The target is molybdenum cofactor guanylyltransferase from Gammaproteobacteria.

Target sequence: MLKVTAVILAGGQSSRMGHDKGLMELQGKPLINHVAQALQKTDELLVNSENLEYAALGFTLIEDLNTPDVPAQSGPLLGVFSGLKQAENDWVLFSPCDTPLIPNDYATRMSQFASDRLTKACVAYDGDRQQNLHVLLHKSLADSLQMYLLSGRRKTYEWLASVAVDRVDFSAEAKLFRNINTPMDLQLLSNELSTKQ

Starting minibinder sequence: MKKYTEKEMEMLAKIIALIKVNVHLIKHTKSKGVAAQSKKLGKRLVKLYKNIKRKGLSEAMKKEYEKIEKEVNEFIKDYGLEEILKQ

The predicted pose of the binder on its target:
Amino acid sequence: MLKVTAVILAGGQSSRMGHDKGLMELQGKPLINHVAQALQKTDELLVNSENLEYAALGFTLIEDLNTPDVPAQSGPLLGVFSGLKQAENDWVLFSPCDTPLIPNDYATRMSQFASDRLTKACVAYDGDRQQNLHVLLHKSLADSLQMYLLSGRRKTYEWLASVAVDRVDFSAEAKLFRNINTPMDLQLLSNELSTKQ
Amino acid sequence: MKKYTEKEMEMLAKIIALIKVNVHLIKHTKSKGVAAQSKKLGKRLVKLYKNIKRKGLSEAMKKEYEKIEKEVNEFIKDYGLEEILKQ
Repeated sequence: MLKVTAVILAGGQSSRMGHDKGLMELQGKPLINHVAQALQKTDELLVNSENLEYAALGFTLIEDLNTPDVPAQSGPLLGVFSGLKQAENDWVLFSPCDTPLIPNDYATRMSQFASDRLTKACVAYDGDRQQNLHVLLHKSLADSLQMYLLSGRRKTYEWLASVAVDRVDFSAEAKLFRNINTPMDLQLLSNELSTKQ
Repeated sequence: MKKYTEKEMEMLAKIIALIKVNVHLIKHTKSKGVAAQSKKLGKRLVKLYKNIKRKGLSEAMKKEYEKIEKEVNEFIKDYGLEEILKQ
């Protein structure tokens, strides 16, 4: 079984105290805690953020690395690179902080797939789209990602294609990759969970 | 999940409590200087927290915690921040 560091991506331009999406509550619990619960079987859990409120919740924080000639706001791939460089284990599983319903077996399915296919990169596919930030990467890909970022490019799908990322089929669970972006998204999901479809 | 000794758990809890003090100052101060200093102290605590979890608790880490705690307490006293902490 692969040794996996999980990294929850909770950084971004609007990572202000009290305004972070990961701190919005679903059923009385921050979104990031819902994501963390699905990742609890990994060997290390890190949160990529500058917001100390995540540390106050007991998460281990990492910040974006100061990468010369890469702007500080280079999108989520800078967080992915920073996670690859700062993880304790060689395999790093990424998830955004705003997908509170990800499957409880997400980490296990991703790591098993990588072992079965002998791939260094695999990404969740929901049957309709590639979930580019739900990705398992071997840390040896960090140099490739650094070079990509230094070229001025920022497109996650483009870099993943360049490293021949394999798709892991989650089409039976497509609805579980739903993002929560606004208080209205949160209210609608909360109502849906209370009425039990 | 990694297990921690009782002494490690006590220290990690103290660090979290001190992080919460600095988060409270950041959220309630109107001073950019107070917010910046609280963030700086919080980042030192975050680094210490991570190191203890990865490497275990050492005497040097206990001394680093005590130094940061003293700096936080002096900062609160020197700038009269006690009333903010009551909010």

Every structure and binding effect here is computed, not measured.

The first mutant carries binder edits I16N, I26L and K53R. In the parent sequence, I16 rests on target G58, I26 grazes target L52, and K53 hydrogen-bonds to target T60. Should the binder carry these edits, its predicted affinity will fall sharply. No reliable bound structure emerges. Putting polar asparagine at a hydrophobic contact may be costly, though no edit is isolated.

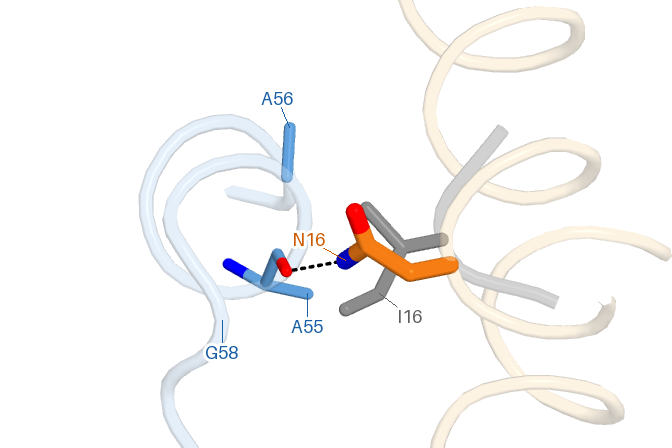
I16N is shown with the old side chain gray, the new one orange, and target A55, A56 and G58 blue. Each close-up shows one of several predicted models, with close polar atoms joined by dashes; some don't hold up in repeat predictions, and the text doesn't count them.

K20R changes a lysine lying against target A56. R54M replaces an arginine that forms a salt bridge with target E44, hydrogen-bonds to the backbone of target Q86 and leans on target E88. The pair appears highly detrimental to predicted binding, and the binder's placement becomes uncertain. Methionine can make neither of those polar bonds, so R54M is the likelier cause.

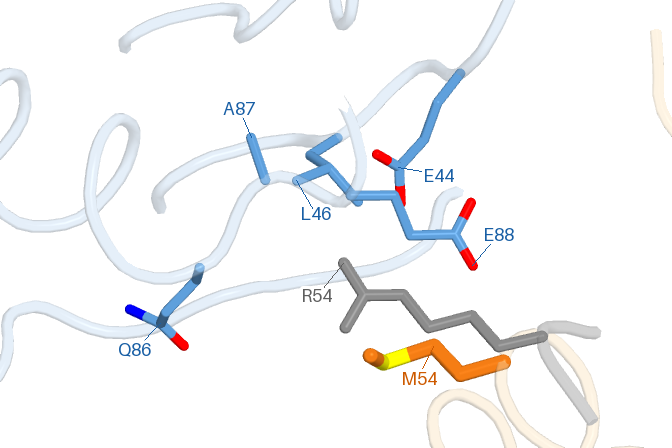
R54M is shown near target E44, Q86 and E88.

M1Q, K27H and K50Q alter, respectively, a faint contact with target Q40, a salt bridge to target E53 and packing against target T60. When they enter the parent sequence, predicted binding declines. No dependable complex is available, but removing two positive charges may weaken attraction to this acidic surface.

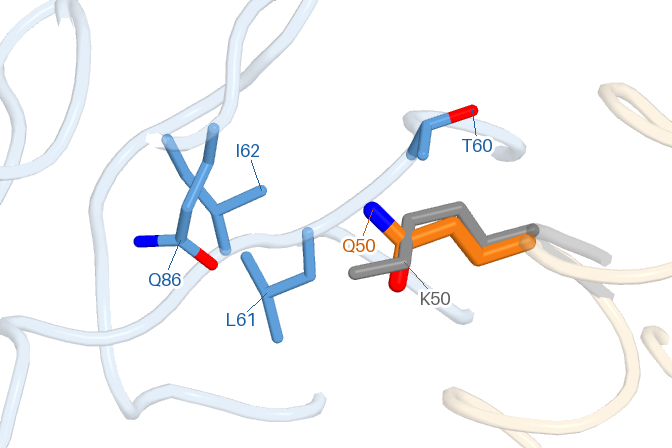
K50Q is shown beside target T60, L61 and I62.

V23M lengthens a valine nestled against target L52 and E53, while K39L replaces the lysine paired with target E50. With both edits, affinity is expected to drop steeply. The binder finds no convincing position, perhaps because methionine crowds a small space or because leucine cannot form the salt bridge.

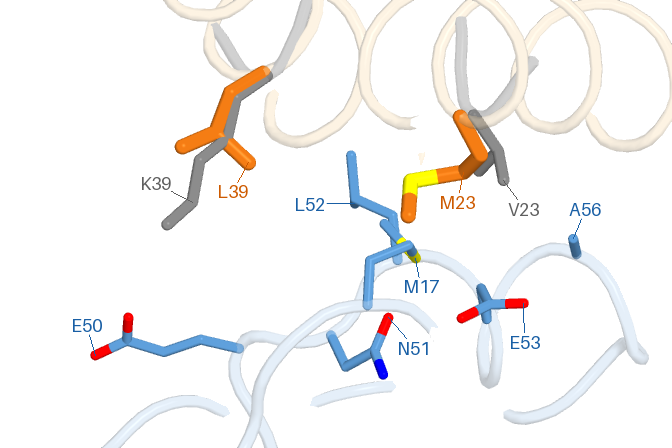
V23M and K39L are overlaid on the parent's pose near target E50, L52 and E53.

K50R changes the lysine against target T60, and E74D shortens a third-helix residue with no lasting target contact. These edits appear inconsequential for predicted binding and are not kept. R50 still meets target T60, reaches target I62 and hydrogen-bonds to the backbone of target L61. Extra contacts need not bring a gain, possibly because ordering a long side chain has its own cost.

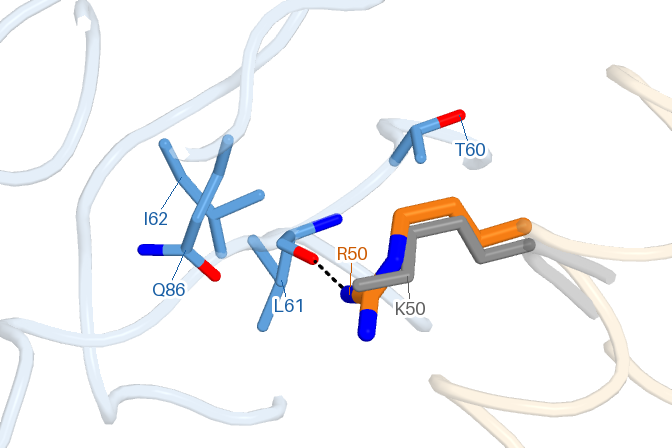
K50R is shown with target T60, L61 and I62.

V21T alters a residue without a steady partner, and G42A adds a methyl group where glycine skims target L52. When both are introduced, modelled binding holds steady, and the parent sequence stays. A42 now sits against target L52, while binder K43 loses its packing with target E63, so the changes may cancel.

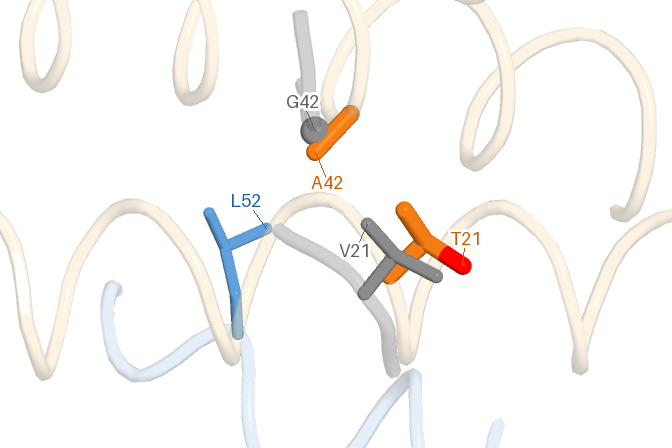
G42A and V21T are shown with target L52.

K39R, V46I and Y49F all lie in the binder's second helix. K39 pairs with target E50, V46 touches target L61, and Y49 covers target G58 and hydrogen-bonds to its backbone. Should the binder carry all three, its computed affinity will fall greatly. No trustworthy arrangement remains to explain why, though even conservative edits can add awkward bulk or remove a hydrogen bond.

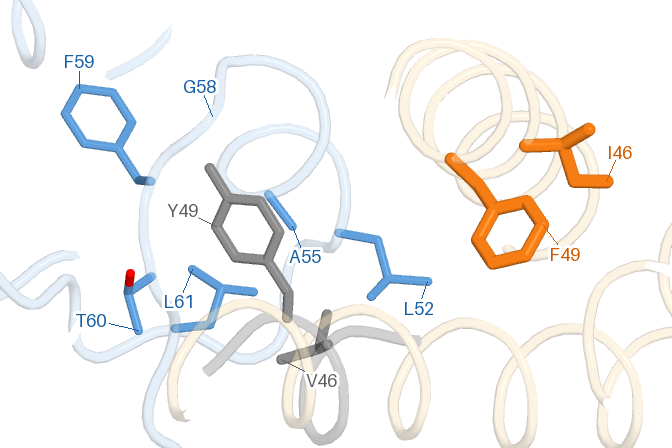
Y49F and V46I are overlaid on the parent's pose near target G58, T60 and L61.

K20S, Y49N and K50I replace residues contacting target A56, G58 and T60, respectively. The set appears beneficial to predicted binding, and this mutant becomes the parent sequence. S20 only brushes target A56, N49 only brushes target T60, and I50 packs against that threonine. Isoleucine plausibly suits threonine's methyl group, although the credit cannot be divided. The tyrosine's hydrogen bond is evidently dispensable in this combination.

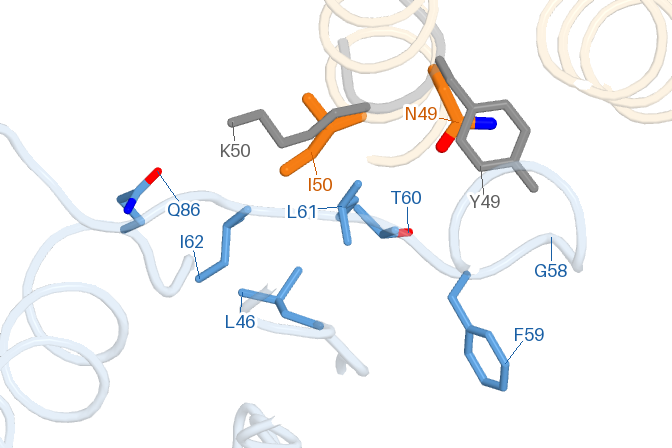
K50I and Y49N are shown near target G58, T60 and I62.

M9E and E64R change binder residues with no steady target contact, while K43R replaces a lysine that both packs and pairs with target E63. When these are introduced, predicted binding improves, and all three are carried forward. R43 retains the salt bridge but not the packing. The contacts do not explain the gain.

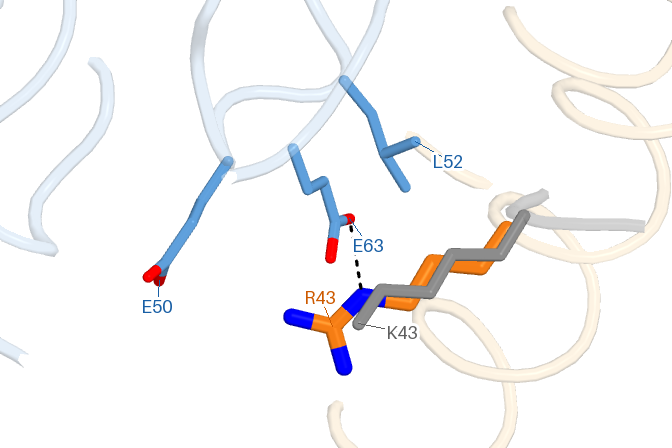
K43R is shown with target E50, L52 and E63.

R43K returns lysine to the position paired with target E63, and Y79N changes a third-helix residue lacking a stable target contact. With these edits, affinity is expected to rise substantially, making this the new parent sequence. K43 regains its packing alongside the salt bridge. Lysine may fit better here, but an indirect effect of Y79N is also possible.

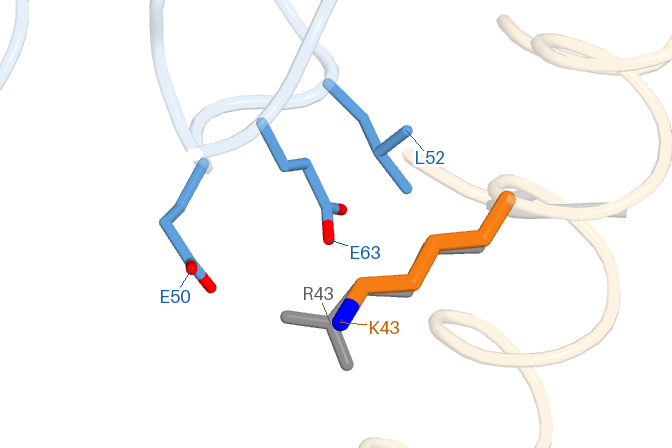
R43K is shown with target E50, L52 and E63.

M1Q, I16R and R54G come next. In the current parent sequence, M1 rests on target Q40, I16 on target A56 and G58, and R54 engages target E44, Q86 and E88. The combination appears strongly detrimental to modelled binding. Q1 hydrogen-bonds to the target backbone at Q40 and T42, and R16 does so at A56 and L57. However, G54 holds no contact, and binder K39 and I50 lose target E50 and T60. The new bonds seemingly cannot offset those losses.

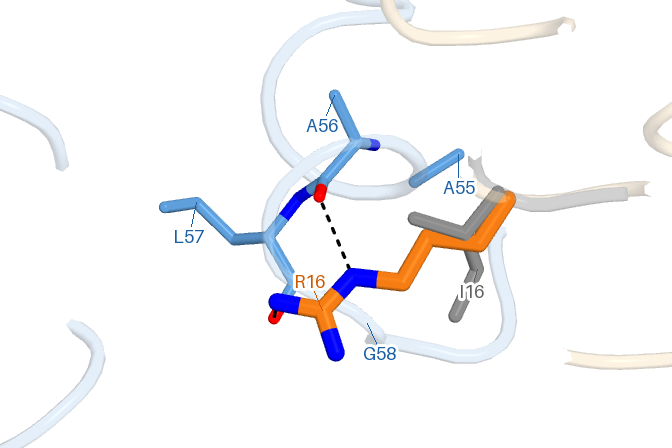
I16R is shown beside target A56, L57 and G58.

K27H, K53H and R54V replace the residues bonded to target E53, T60 and E44, respectively. When they enter the parent sequence, predicted binding declines severely, leaving no well-defined complex. Histidine is shorter than lysine and mostly neutral, and valine is nonpolar, so lost reach and charge are likely causes.

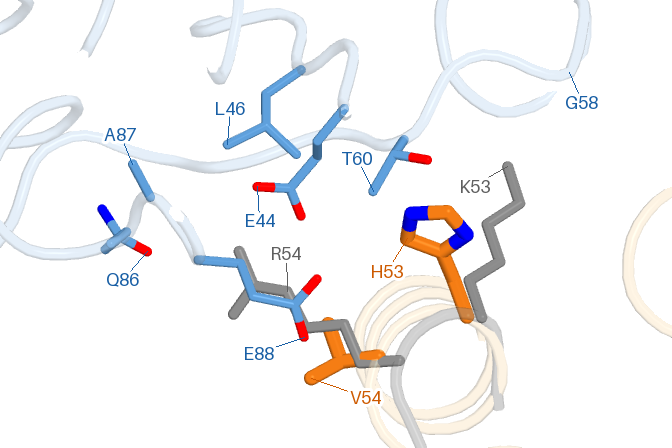
K53H and R54V are overlaid on the parent's pose near target E44, T60 and E88.

K27M removes the charge facing target E53, G42K enlarges the glycine near target L52, and V46I extends the valine on target L61. Should the binder carry them, its predicted affinity will plunge. The bound position is unresolved. A lost salt bridge or crowding could be responsible, and V46I, now seen in two poor mutants, has not been tested alone.

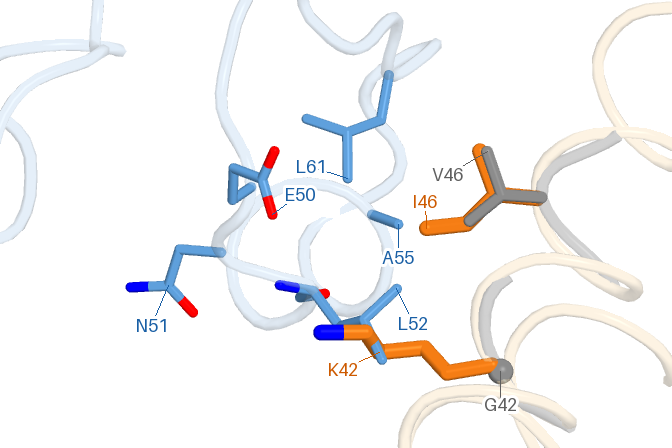
V46I and G42K are overlaid on the parent's pose near target L52 and L61.

K14L changes a residue without a steady partner, I16V trims the side chain on target A56 and G58, and S20K restores lysine where serine grazes target A56. The edits appear neutral for computed binding and are not retained. V16 keeps only target A56, against which K20 also packs. One small loss may balance one small gain.

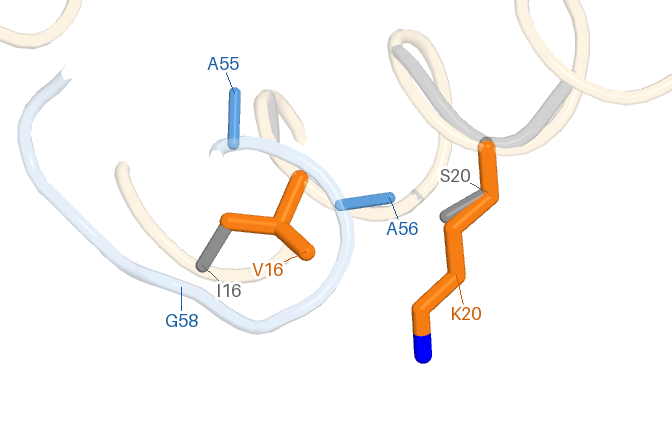
I16V and S20K are shown with target A55, A56 and G58.

V23L enlarges the residue against target L52 and E53, and R54H replaces the arginine spanning target E44, Q86 and E88. When both are introduced, predicted binding declines sharply. L23 keeps its partners, and H54 hydrogen-bonds to target E44 and touches target E88, but the arginine's salt bridge and backbone bond vanish. Binder K2 gains a salt bridge to target E88 and binder K53 packs against target T60, while the first helix loses some packing at target A56 and E53. Histidine may be a poor substitute, or leucine may displace that helix.

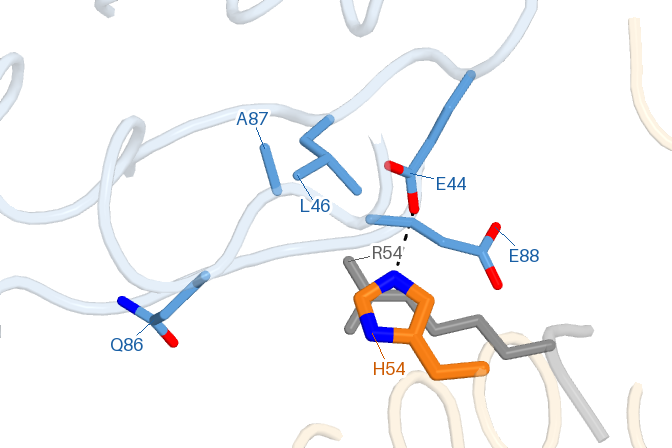
R54H is shown near target E44, Q86 and E88.

K27R changes the lysine packed and paired with target E53, while R54N shortens the arginine bridging to target E44. With this pair, affinity is expected to fall steeply. R27 preserves its salt bridge, but N54 scarcely reaches target E44, and binder K39 and I50 lose their contacts. The same two losses accompanied R54G, suggesting that R54 helps seat the second helix.

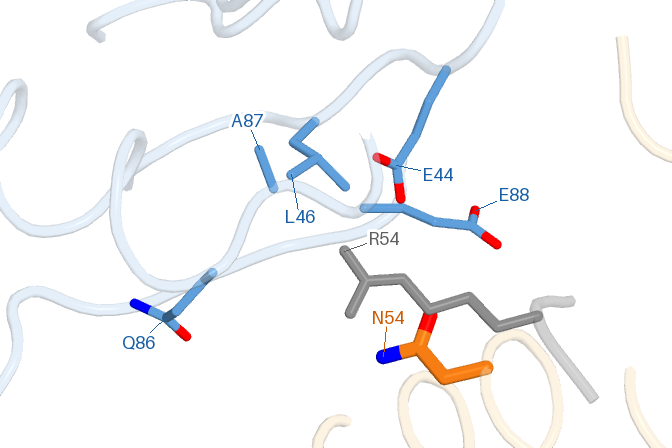
R54N is shown near target E44, Q86 and E88.

M1L replaces the methionine on target Q40, and I16F puts a ring where isoleucine meets target A56 and G58. These edits appear very harmful to predicted binding. L1 loses its contact, while F16 keeps both partners. Target A56 gains contact with binder V23 but loses binder I19, and the salt bridge from K39 to target E50 breaks. The ring may be shifting the binder, though M1L could contribute.

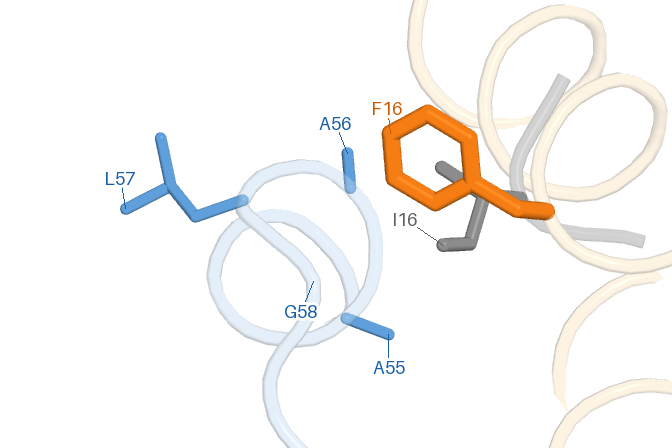
I16F is shown beside target A56, L57 and G58.

The best design is the mutant made by R43K and Y79N. It differs from the start by M9E, K20S, Y49N, K50I, E64R and Y79N, and is predicted to bind far better, with a confidently modelled interface.

Final sequence: MKKYTEKEEEMLAKIIALISVNVHLIKHTKSKGVAAQSKKLGKRLVKLNINIKRKGLSEAMKKRYEKIEKEVNEFIKDNGLEEILKQ

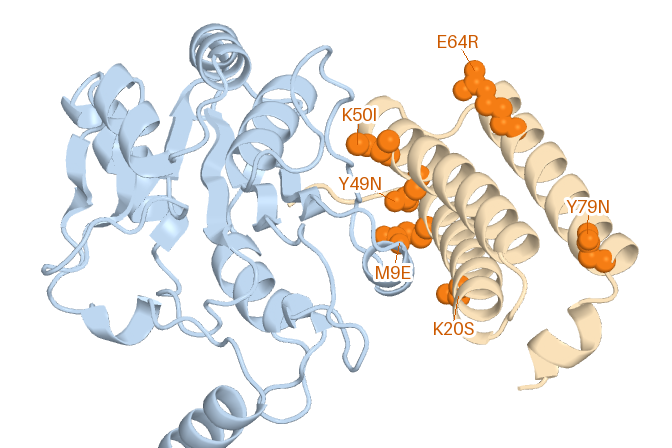
The final complex shows the target in pale blue, the binder in pale orange, and side chains that differ from the start as orange spheres.

The predictions favor a binder that surrounds compact hydrophobic contacts with long, positively charged side chains. Binder I16, I19 and V23 cover target L52, A55, A56 and G58, while binder V46 and I50 meet target L61 and T60. Binder K27, K39 and K43 pair with target E53, E50 and E63. Binder K53 hydrogen-bonds to target T60, and M1 rests on target Q40. Arginine at binder position 54, engaging target E44, Q86 and E88, has the most consistent support: every mutant replacing it is predicted to bind far worse, although each carries other edits too.

The predictions argue against stripping these charges, placing polar or bulky residues at binder position 16, or enlarging position 23. Binder positions 20 and 49 can accept small polar residues, at least alongside I50. Keeping the existing salt bridges and close fit appears more valuable than adding hydrogen bonds.